The target is a protein containing an AraC/XylS-type helix-turn-helix domain, a fold well known from bacterial transcription regulators.

Target sequence: MFYTDFSNNLVHNSETFPKTMSRPATPTPFTRQGDRVVDKSGVDLLQLAEEKGFNVKNVAEELGFTVIQLQRHVEAAIGLKPKDLFCNHRALLAKRMITEGMDLHDIGEKLGYLYYSHFCTDIKKFYGISPKQLEKKLRPDKVKK

Starting minibinder, 78 residues long: MDALEKAIAYAEKMFRKFKAEGKSPGRFMLFLLMLINRLIARGLFTDEEREEFKRRVWDILKDSFGEKFEYFRNILGQ

A model of the two together, with the target as the first chain:
Amino acid sequence: MFYTDFSNNLVHNSETFPKTMSRPATPTPFTRQGDRVVDKSGVDLLQLAEEKGFNVKNVAEELGFTVIQLQRHVEAAIGLKPKDLFCNHRALLAKRMITEGMDLHDIGEKLGYLYYSHFCTDIKKFYGISPKQLEKKLRPDKVKK
Amino acid sequence: MDALEKAIAYAEKMFRKFKAEGKSPGRFMLFLLMLINRLIARGLFTDEEREEFKRRVWDILKDSFGEKFEYFRNILGQ
């Protein structure tokens, strides 16, 4: 089954495909640099998110923004809300940590999940299988077949 | 092969649906990356099929989304 519920849980009324009128480009302090998003002072947004446990409010506060301001600025620069960007980055980090052999519970804790079950839910959301199943596929020699 | 063509056809169908519903370009890109990640995790894509999927779908997206989607490819498609 290729389909999953890519539901409106993540929907916020923000940038969409043009419907009637385009708007002028919204100013933003963020620029894209390869696989990095940096502000005017050179702060790496995704690195900061890692340091703040991927908490959007804490990232916004560190940068001197309200949550709404951060959402507006990040959407203007890259077309995604910070929550979506952060969740995707966290899922990629999790996959890398699994590939490198880190214990699954340690990964959840390191990535800022209060409960292992929340880590499992997010991995299933992004990869379609549990962290244990993903580990088996990424490290078949570590996990007995 | 068969899984790749089905995934491309599904991605094209969903692109038209997202566009008709006015959903954001970022939402569609995130959907695509989740789709490919799930196909890889289920063993339905080889690494070569993943790159072919990206190549064929990028042509659809470049004309619609410009430079924002090159950034998406770099940051979300790792």
């Amino acid at each position: 089954m290729f389909y999953t519920d890519f539901s409106n849980n993540l929907v916020h009324n923000s940038e969409t495909f043009p419907k009637t009128m385009s708007r002028p480009a919204t100013p933003t302090p963020f620029t894209r640099q390869g696989d990095r998003v940096v502000d005017k002072s050179g702060v790496d947004l995704l690195q900061l998110a890692e340091e703040k446990g991927f908490n959007v409010k804490n990232v916004a506060e560190e940068l001197g923004f309200t949550v709404i301001q951060l959402q507006r600025h990040v959407e203007a620069a890259i077309g995604l809300k910070p929550k979506d960007l952060f969740c995707n980055h966290r899922a990629l980090l999790a996959k890398r940590m699994i590939t490198e052999g880190m214990d699954l519970h340690d990964i959840g804790e390191k990535l800022g999940y209060l409960y292992y079950s929340h880590f499992c839910t997010d991995i299933k959301k992004f990869y379609g299988i549990s962290p244990k199943q993903l580990e088996k596929k990424l490290r078949p020699d570590k996990v007995k077949k | 092969m068969d899984a790749l063509e089905k995934a491309i056809a599904y991605a094209e169908k969903m692109f038209r649906k997202f566009k008709a519903e006015g959903k954001s370009p970022g939402r569609f890109m995130l959907f695509l990356l989740m789709l490919i990640n799930r196909l890889i995790a289920r063993g339905l894509f080889t690494d070569e099929e993943r790159e072919e999927f990206k190549r064929r779908v990028w042509d659809i997206l470049k004309d619609s989304f410009g430079e924002k989607f090159e950034y998406f490819r770099n940051i979300l498609g790792q």

The site spans several target helices and nearby strands. Binder helix 2 lies against the target's Asn88, Phe126 and Tyr127, while helix 4 covers hydrophobic Ile78, Leu80 and Leu85, beside positively charged Arg32. All structures and binding effects here, however plausible, are computed rather than measured.

## Round 1: N37K

Problem: Binder Asn37, on helix 2, rests against target Tyr127. Does N37K make the association less stable?

Solution: Yes, predicted stability falls sharply, and no reliable binding arrangement emerges. Lysine may be too long or too charged for this aromatic surface. The starting design remains the running best.

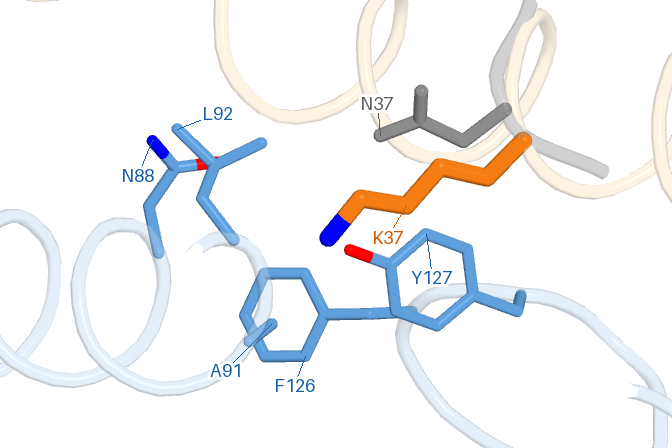
N37K, with the old side chain in gray, the new in orange, and target residues including Phe126 and Tyr127 in blue. Dashes in these pictures mark polar contacts in a single prediction; a bond that most other predictions lack is treated as absent in the text.

## Round 2: L39M and L44N

Problem: Neither binder Leu39, on helix 2, nor Leu44, in a loop, consistently touches the target. Do L39M and L44N loosen the binder's hold?

Solution: Yes, the predicted hold is reduced and the binder's placement becomes uncertain, so both are dropped. The contacts don't explain this, though the leucines may support the binder's own fold.

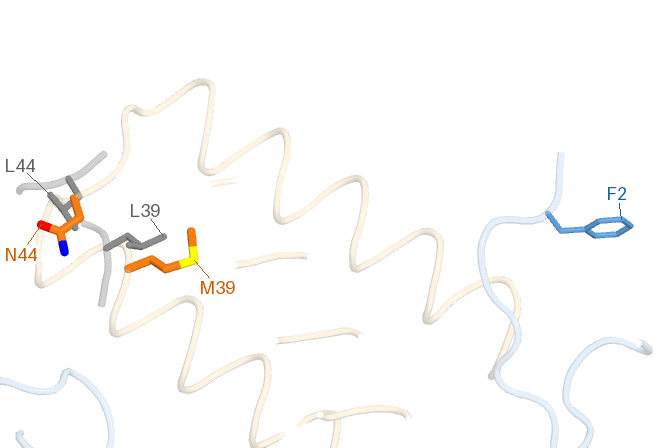
L39M and L44N, shown with target Phe2.

## Round 3: N37S

Problem: N37S shortens the binder side chain that meets target Tyr127. Should it go into affinity maturation?

Solution: No, it seems to undermine predicted binding severely, leaving no dependable pose. Serine is still polar, so asparagine's size and shape probably matter too.

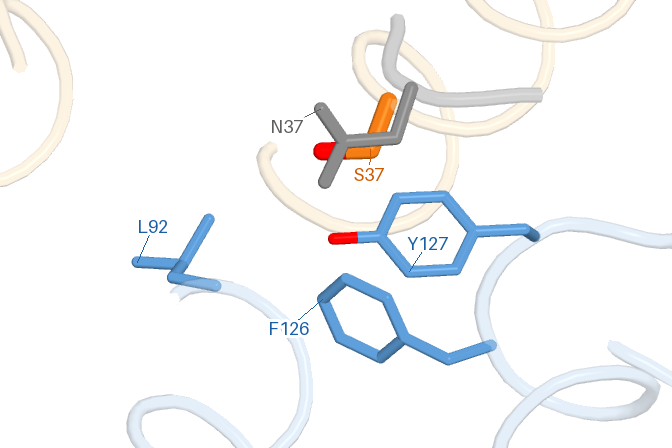
N37S beside target Leu92, Phe126 and Tyr127.

## Round 4: R38N and L39I

Problem: On binder helix 2, Arg38 hydrogen-bonds to the backbone of target Lys125 and touches Tyr127 and Gly128. Binder Leu39 has no lasting contact. Would R38N with L39I bind any differently from the running best?

Solution: Yes, more weakly in the prediction, with no clear placement, so neither stays. Asparagine may fall short of the backbone that arginine reaches, although L39I could contribute.

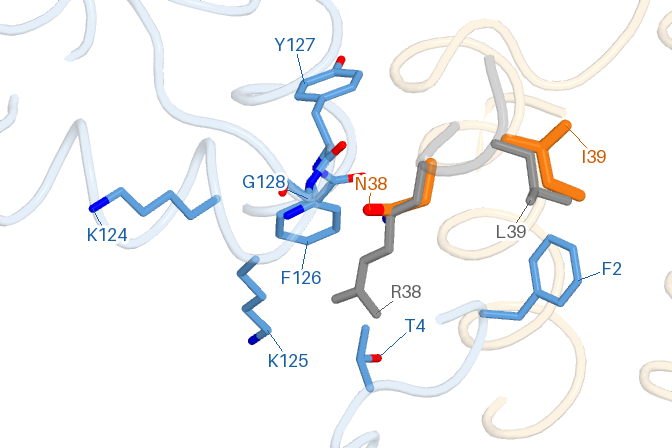
R38N and L39I, with target residues including Lys125, Tyr127 and Gly128.

## Round 5: S24T and K68E

Problem: The binder's loop residue Ser24 has no regular target partner, and its Lys68, on helix 4, only grazes target Arg32 and the stretch from Glu75 to Gly79. Is S24T with K68E expected to keep, gain or lose binding?

Solution: It is expected to gain binding, and becomes the running best. The binder shifts, and its Thr24 hydrogen-bonds to the backbone of target Gly79. Binder Glu68 takes over from Glu67 in a salt bridge with target Arg32. Replacing a positive charge near arginine with a negative one plausibly helps, but either substitution could be responsible.

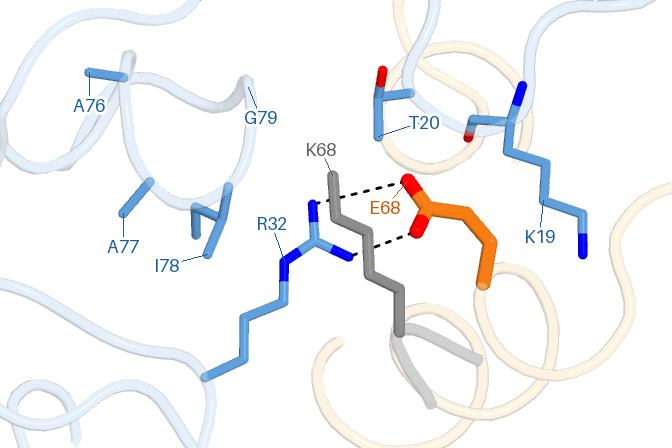
K68E near target Arg32, Ile78 and Gly79.

## Round 6: P25N and Y71F

Problem: Binder Pro25, on helix 2, touches target Met21. Binder Tyr71, on helix 4, contacts target Arg32, Asp35, Arg36 and Ile78, and hydrogen-bonds to Arg36's backbone. Do P25N and Y71F destabilize the association?

Solution: No, predicted stability is about the same, and the running best stands. Binder Asn25 meets target Gly79, while Phe71 trades target Arg36 for Val37. New backbone hydrogen bonds to target Ile78 and Gly79 may offset those lost from binder positions 24 and 71.

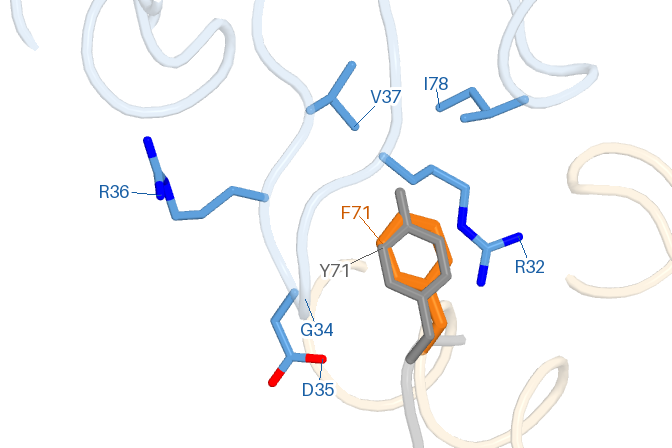
Y71F among target Arg32, Asp35, Arg36, Val37 and Ile78.

## Round 7: E5D

Problem: Binder Glu5, on helix 1, makes no persistent target contact. Does E5D reduce the hold?

Solution: No, the modelled hold is essentially unaffected, despite a shift in pose. Aspartate keeps the charge and likewise finds no partner, which probably explains the tie. Glu5 stays.

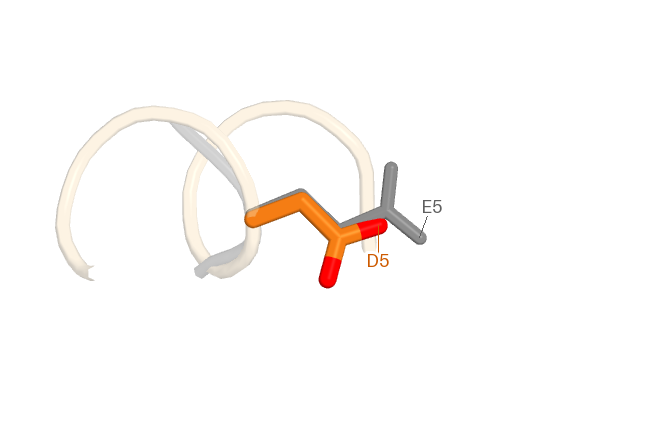
E5D, with no target residue close enough to draw.

## Round 8: I8E and E68L

Problem: Binder Ile8, on helix 1, touches target Phe6, and binder Glu68 pairs with target Arg32. Should I8E and E68L go forward?

Solution: No, together they seem to damage predicted binding badly, and no convincing complex forms. One puts charge into a hydrophobic contact and the other removes a salt bridge, so either could be costly.

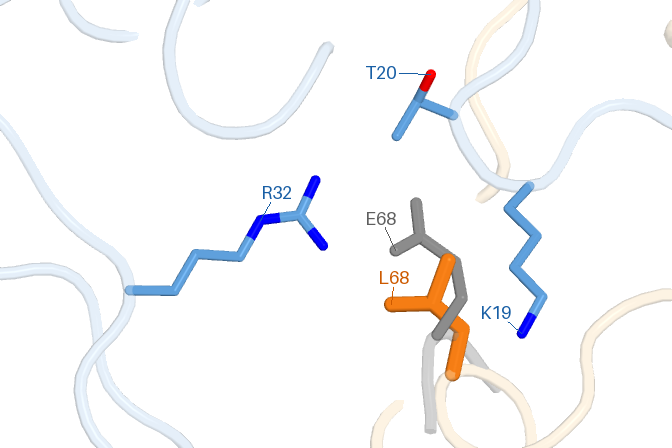
E68L near target Lys19, Thr20 and Arg32.

## Round 9: R27V and L30K

Problem: On binder helix 2, Arg27 lies against target Leu80, and Leu30 against target Asp84, Asn88 and Phe126. Would R27V with L30K change binding?

Solution: Yes, it is predicted to be far weaker, with the pose unresolved, and both are discarded. Valine may lack the necessary reach, or lysine's charge may be hard to bury even near an aspartate.

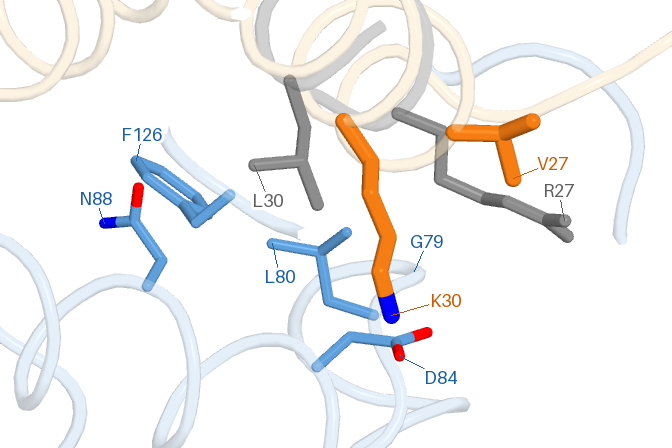
R27V and L30K beside target Leu80, Asp84, Asn88 and Phe126.

## Round 10: F15Y and E68L

Problem: Binder Phe15, on helix 1, touches target Ser14 and Phe17, while binder Glu68 bridges to target Arg32. Should we expect F15Y with E68L to keep, gain or lose binding?

Solution: Expect a large loss, so neither is kept. Binder Tyr15 retains target Phe17, and binder Leu68 leans on target Arg32 and Ile78. Binder Glu67 recovers the salt bridge, but Tyr71 loses its hydrogen bond. Both variants carrying E68L fare badly, which suggests the glutamate matters without proving it.

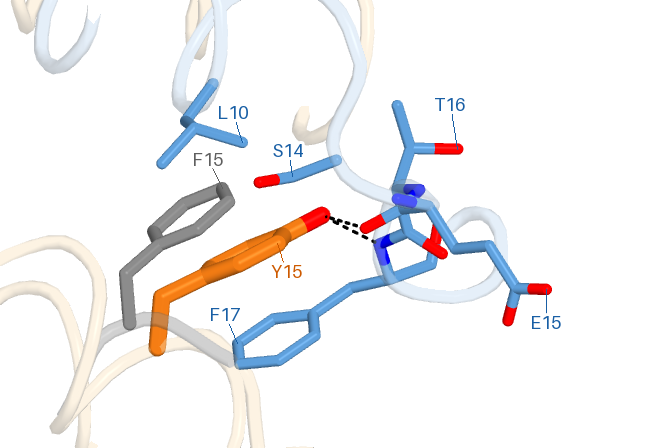
F15Y beside target Ser14 and Phe17.

## Round 11: N37H

Problem: N37H introduces a ring where binder Asn37 meets target Tyr127. Does it make the association less stable?

Solution: Yes, much less stable by computation, with no trustworthy pose. Longer, shorter and ring-shaped replacements all do poorly, suggesting a close fit around the amide. Asn37 stays.

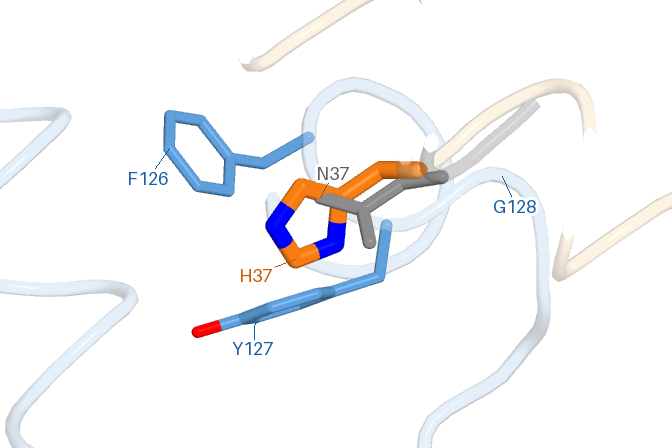
N37H beside target Phe126, Tyr127 and Gly128.

## Round 12: L76V

Problem: Binder Leu76, on helix 4, touches target Asn88 and hydrogen-bonds to it through its own backbone. Does L76V weaken the hold?

Solution: Yes, the predicted hold drops steeply and the binder cannot be placed reliably, so leucine stays. Valine is shorter and branches next to the backbone, which may spoil the packing or unsettle the helix.

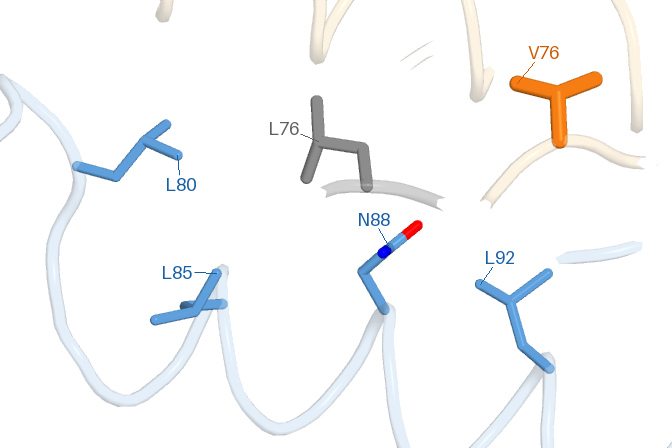
L76V near target Leu80, Leu85, Asn88 and Leu92.

## Round 13: Y71F

Problem: Binder Tyr71 sits among target Arg32, Asp35 and Ile78, hydrogen-bonded to Arg36's backbone. Should Y71F alone go forward?

Solution: Yes, it seems to boost predicted binding, giving a new running best. Phe71 loses target Arg36 but keeps the other partners as the binder shifts. Perhaps the hydroxyl's bond does not repay the cost of leaving water. The comparison also suggests that P25N cancels this benefit in round 6.

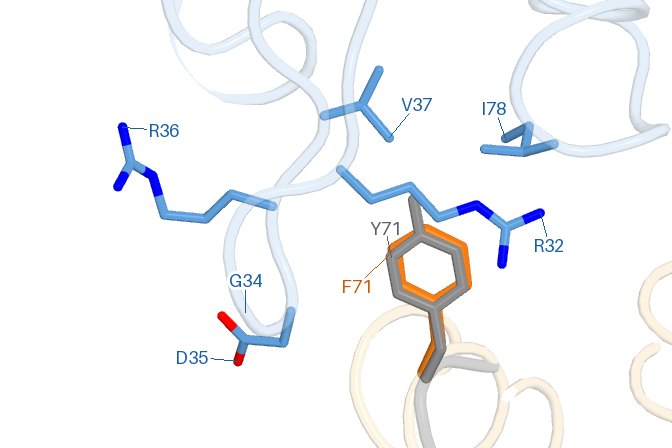
Y71F with target Arg32, Asp35, Arg36 and Ile78.

## Round 14: R16K and F71I

Problem: Binder Arg16, on helix 1, just brushes target Asn9, while binder Phe71 contacts target Arg32, Asp35 and Ile78. Would R16K with F71I bind any differently?

Solution: Yes, far more weakly in the model, with no settled pose, and both are dropped. Losing the flat ring seems the likelier cause, though R16K cannot be excluded.

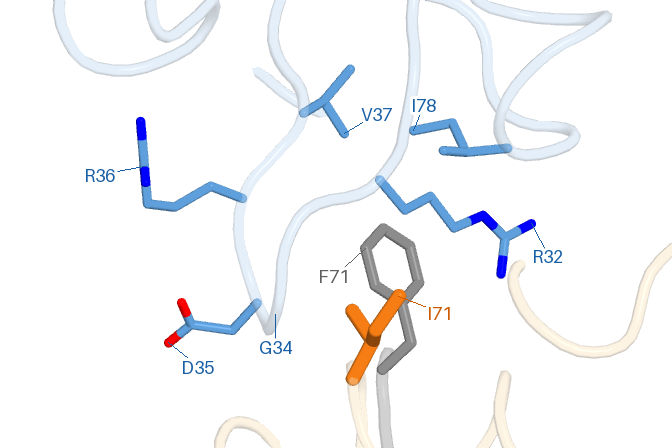
F71I among target Arg32, Asp35 and Ile78.

## Round 15: P25A

Problem: Binder Pro25 now only skims target Thr20. Is P25A expected to keep, gain or lose binding?

Solution: It is expected to keep about the same binding, and is not adopted. Ala25 grazes target Met21, and binder Lys19 loses touch with target Phe17. Position 25 probably contributes little directly.

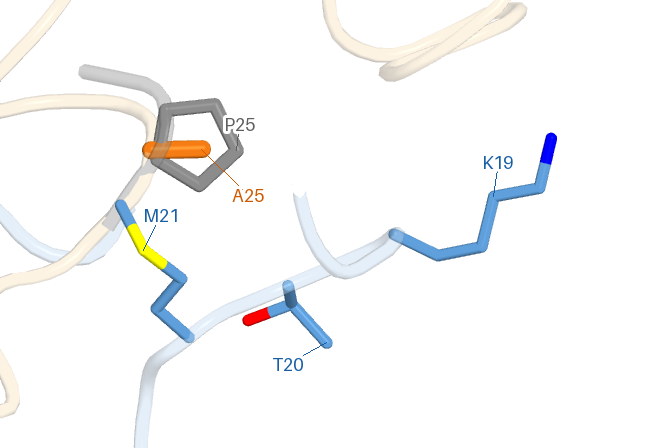
P25A near target Lys19, Thr20 and Met21.

## Round 16: F71I and F72W

Problem: On binder helix 4, Phe71 meets target Arg32, Asp35 and Ile78, and Phe72 covers target Ile78 and Leu80. Do F71I and F72W destabilize the complex?

Solution: Yes, predicted stability falls greatly, so both phenylalanines stay. Ile71 keeps only target Arg32, and Trp72 only target Ile78. Binder Ile75 also leaves target Leu85. The disrupted packing apparently outweighs a new salt bridge from binder Arg27 to target Asp84, though the substitutions' effects cannot be separated.

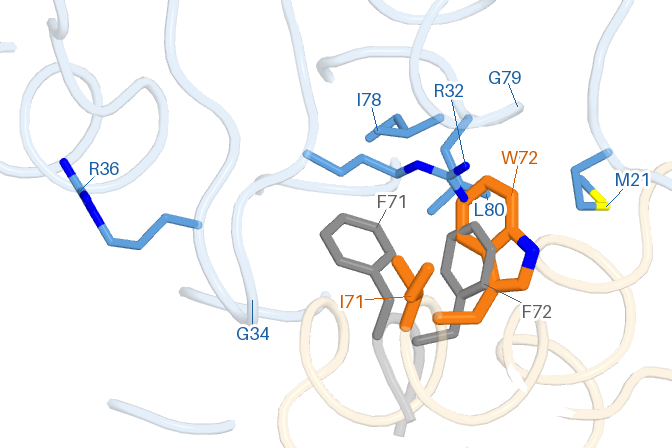
F71I and F72W near target Arg32, Ile78 and Leu80.

## Round 17: L33N and I75L

Problem: Binder Leu33, on helix 2, scarcely reaches target Asn88. Binder Ile75, on helix 4, touches target Leu46 and Leu85. Do L33N and I75L reduce the hold?

Solution: No, the predicted hold becomes firmer, and both are kept. Asn33 hydrogen-bonds to target Asn88, while Leu75 nestles against target Val37 and Leu85. In the shifted pose, binder Asn37 touches target Phe126, and binder Arg38 bonds to that residue's backbone. The polar pairing, the repacking or both may explain the gain.

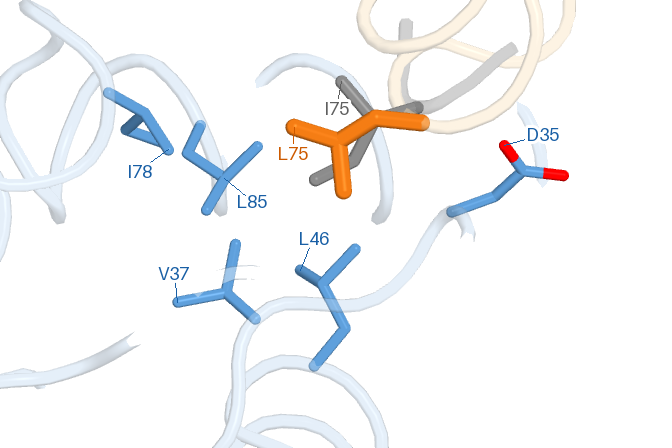
I75L among target Val37, Leu46 and Leu85.

## What this target wants

The best design combines S24T, L33N, K68E, Y71F and I75L. It is predicted to bind far better than the start, with a confidently modelled interface.

Final sequence: MDALEKAIAYAEKMFRKFKAEGKTPGRFMLFLNMLINRLIARGLFTDEEREEFKRRVWDILKDSFGEEFEFFRNLLGQ

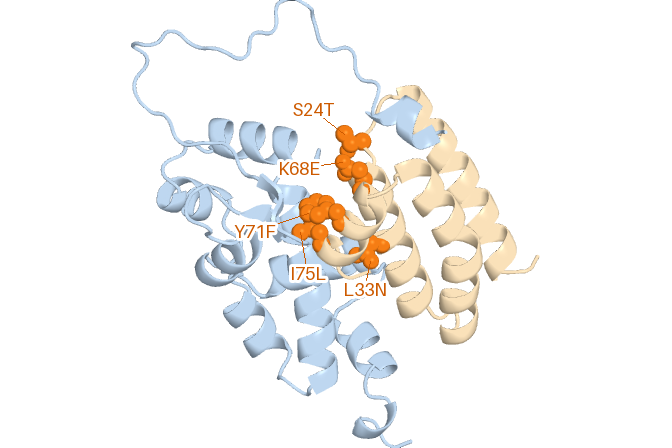
The final complex, with the target pale blue, the binder pale orange and the substituted side chains as orange spheres.

On binder helix 2, the predictions most clearly favor asparagine at 37, against target Phe126 and Tyr127. Paired substitutions give more tentative support to hydrophobic Leu30, an amide at 33 facing target Asn88, and a long Arg38 that reaches the target backbone. The same caution applies to the binder's loop residue Thr24, bonded to target Gly79.

On binder helix 4, they favor a negative charge at 68 opposite target Arg32, followed by a hydrophobic face of Phe71, Phe72, Leu75 and Leu76. Single substitutions support phenylalanine over tyrosine at 71 and leucine over valine at 76, while the rest is inferred from pairs.

The predictions argue against replacing binder Asn37 or shortening Leu76. Less certainly, they discourage removing the charge at 68 or the ring at 71, enlarging the ring at 72, and putting charges into hydrophobic contacts. Even positions without target contacts, such as binder Leu39 and Leu44, may not be free to change.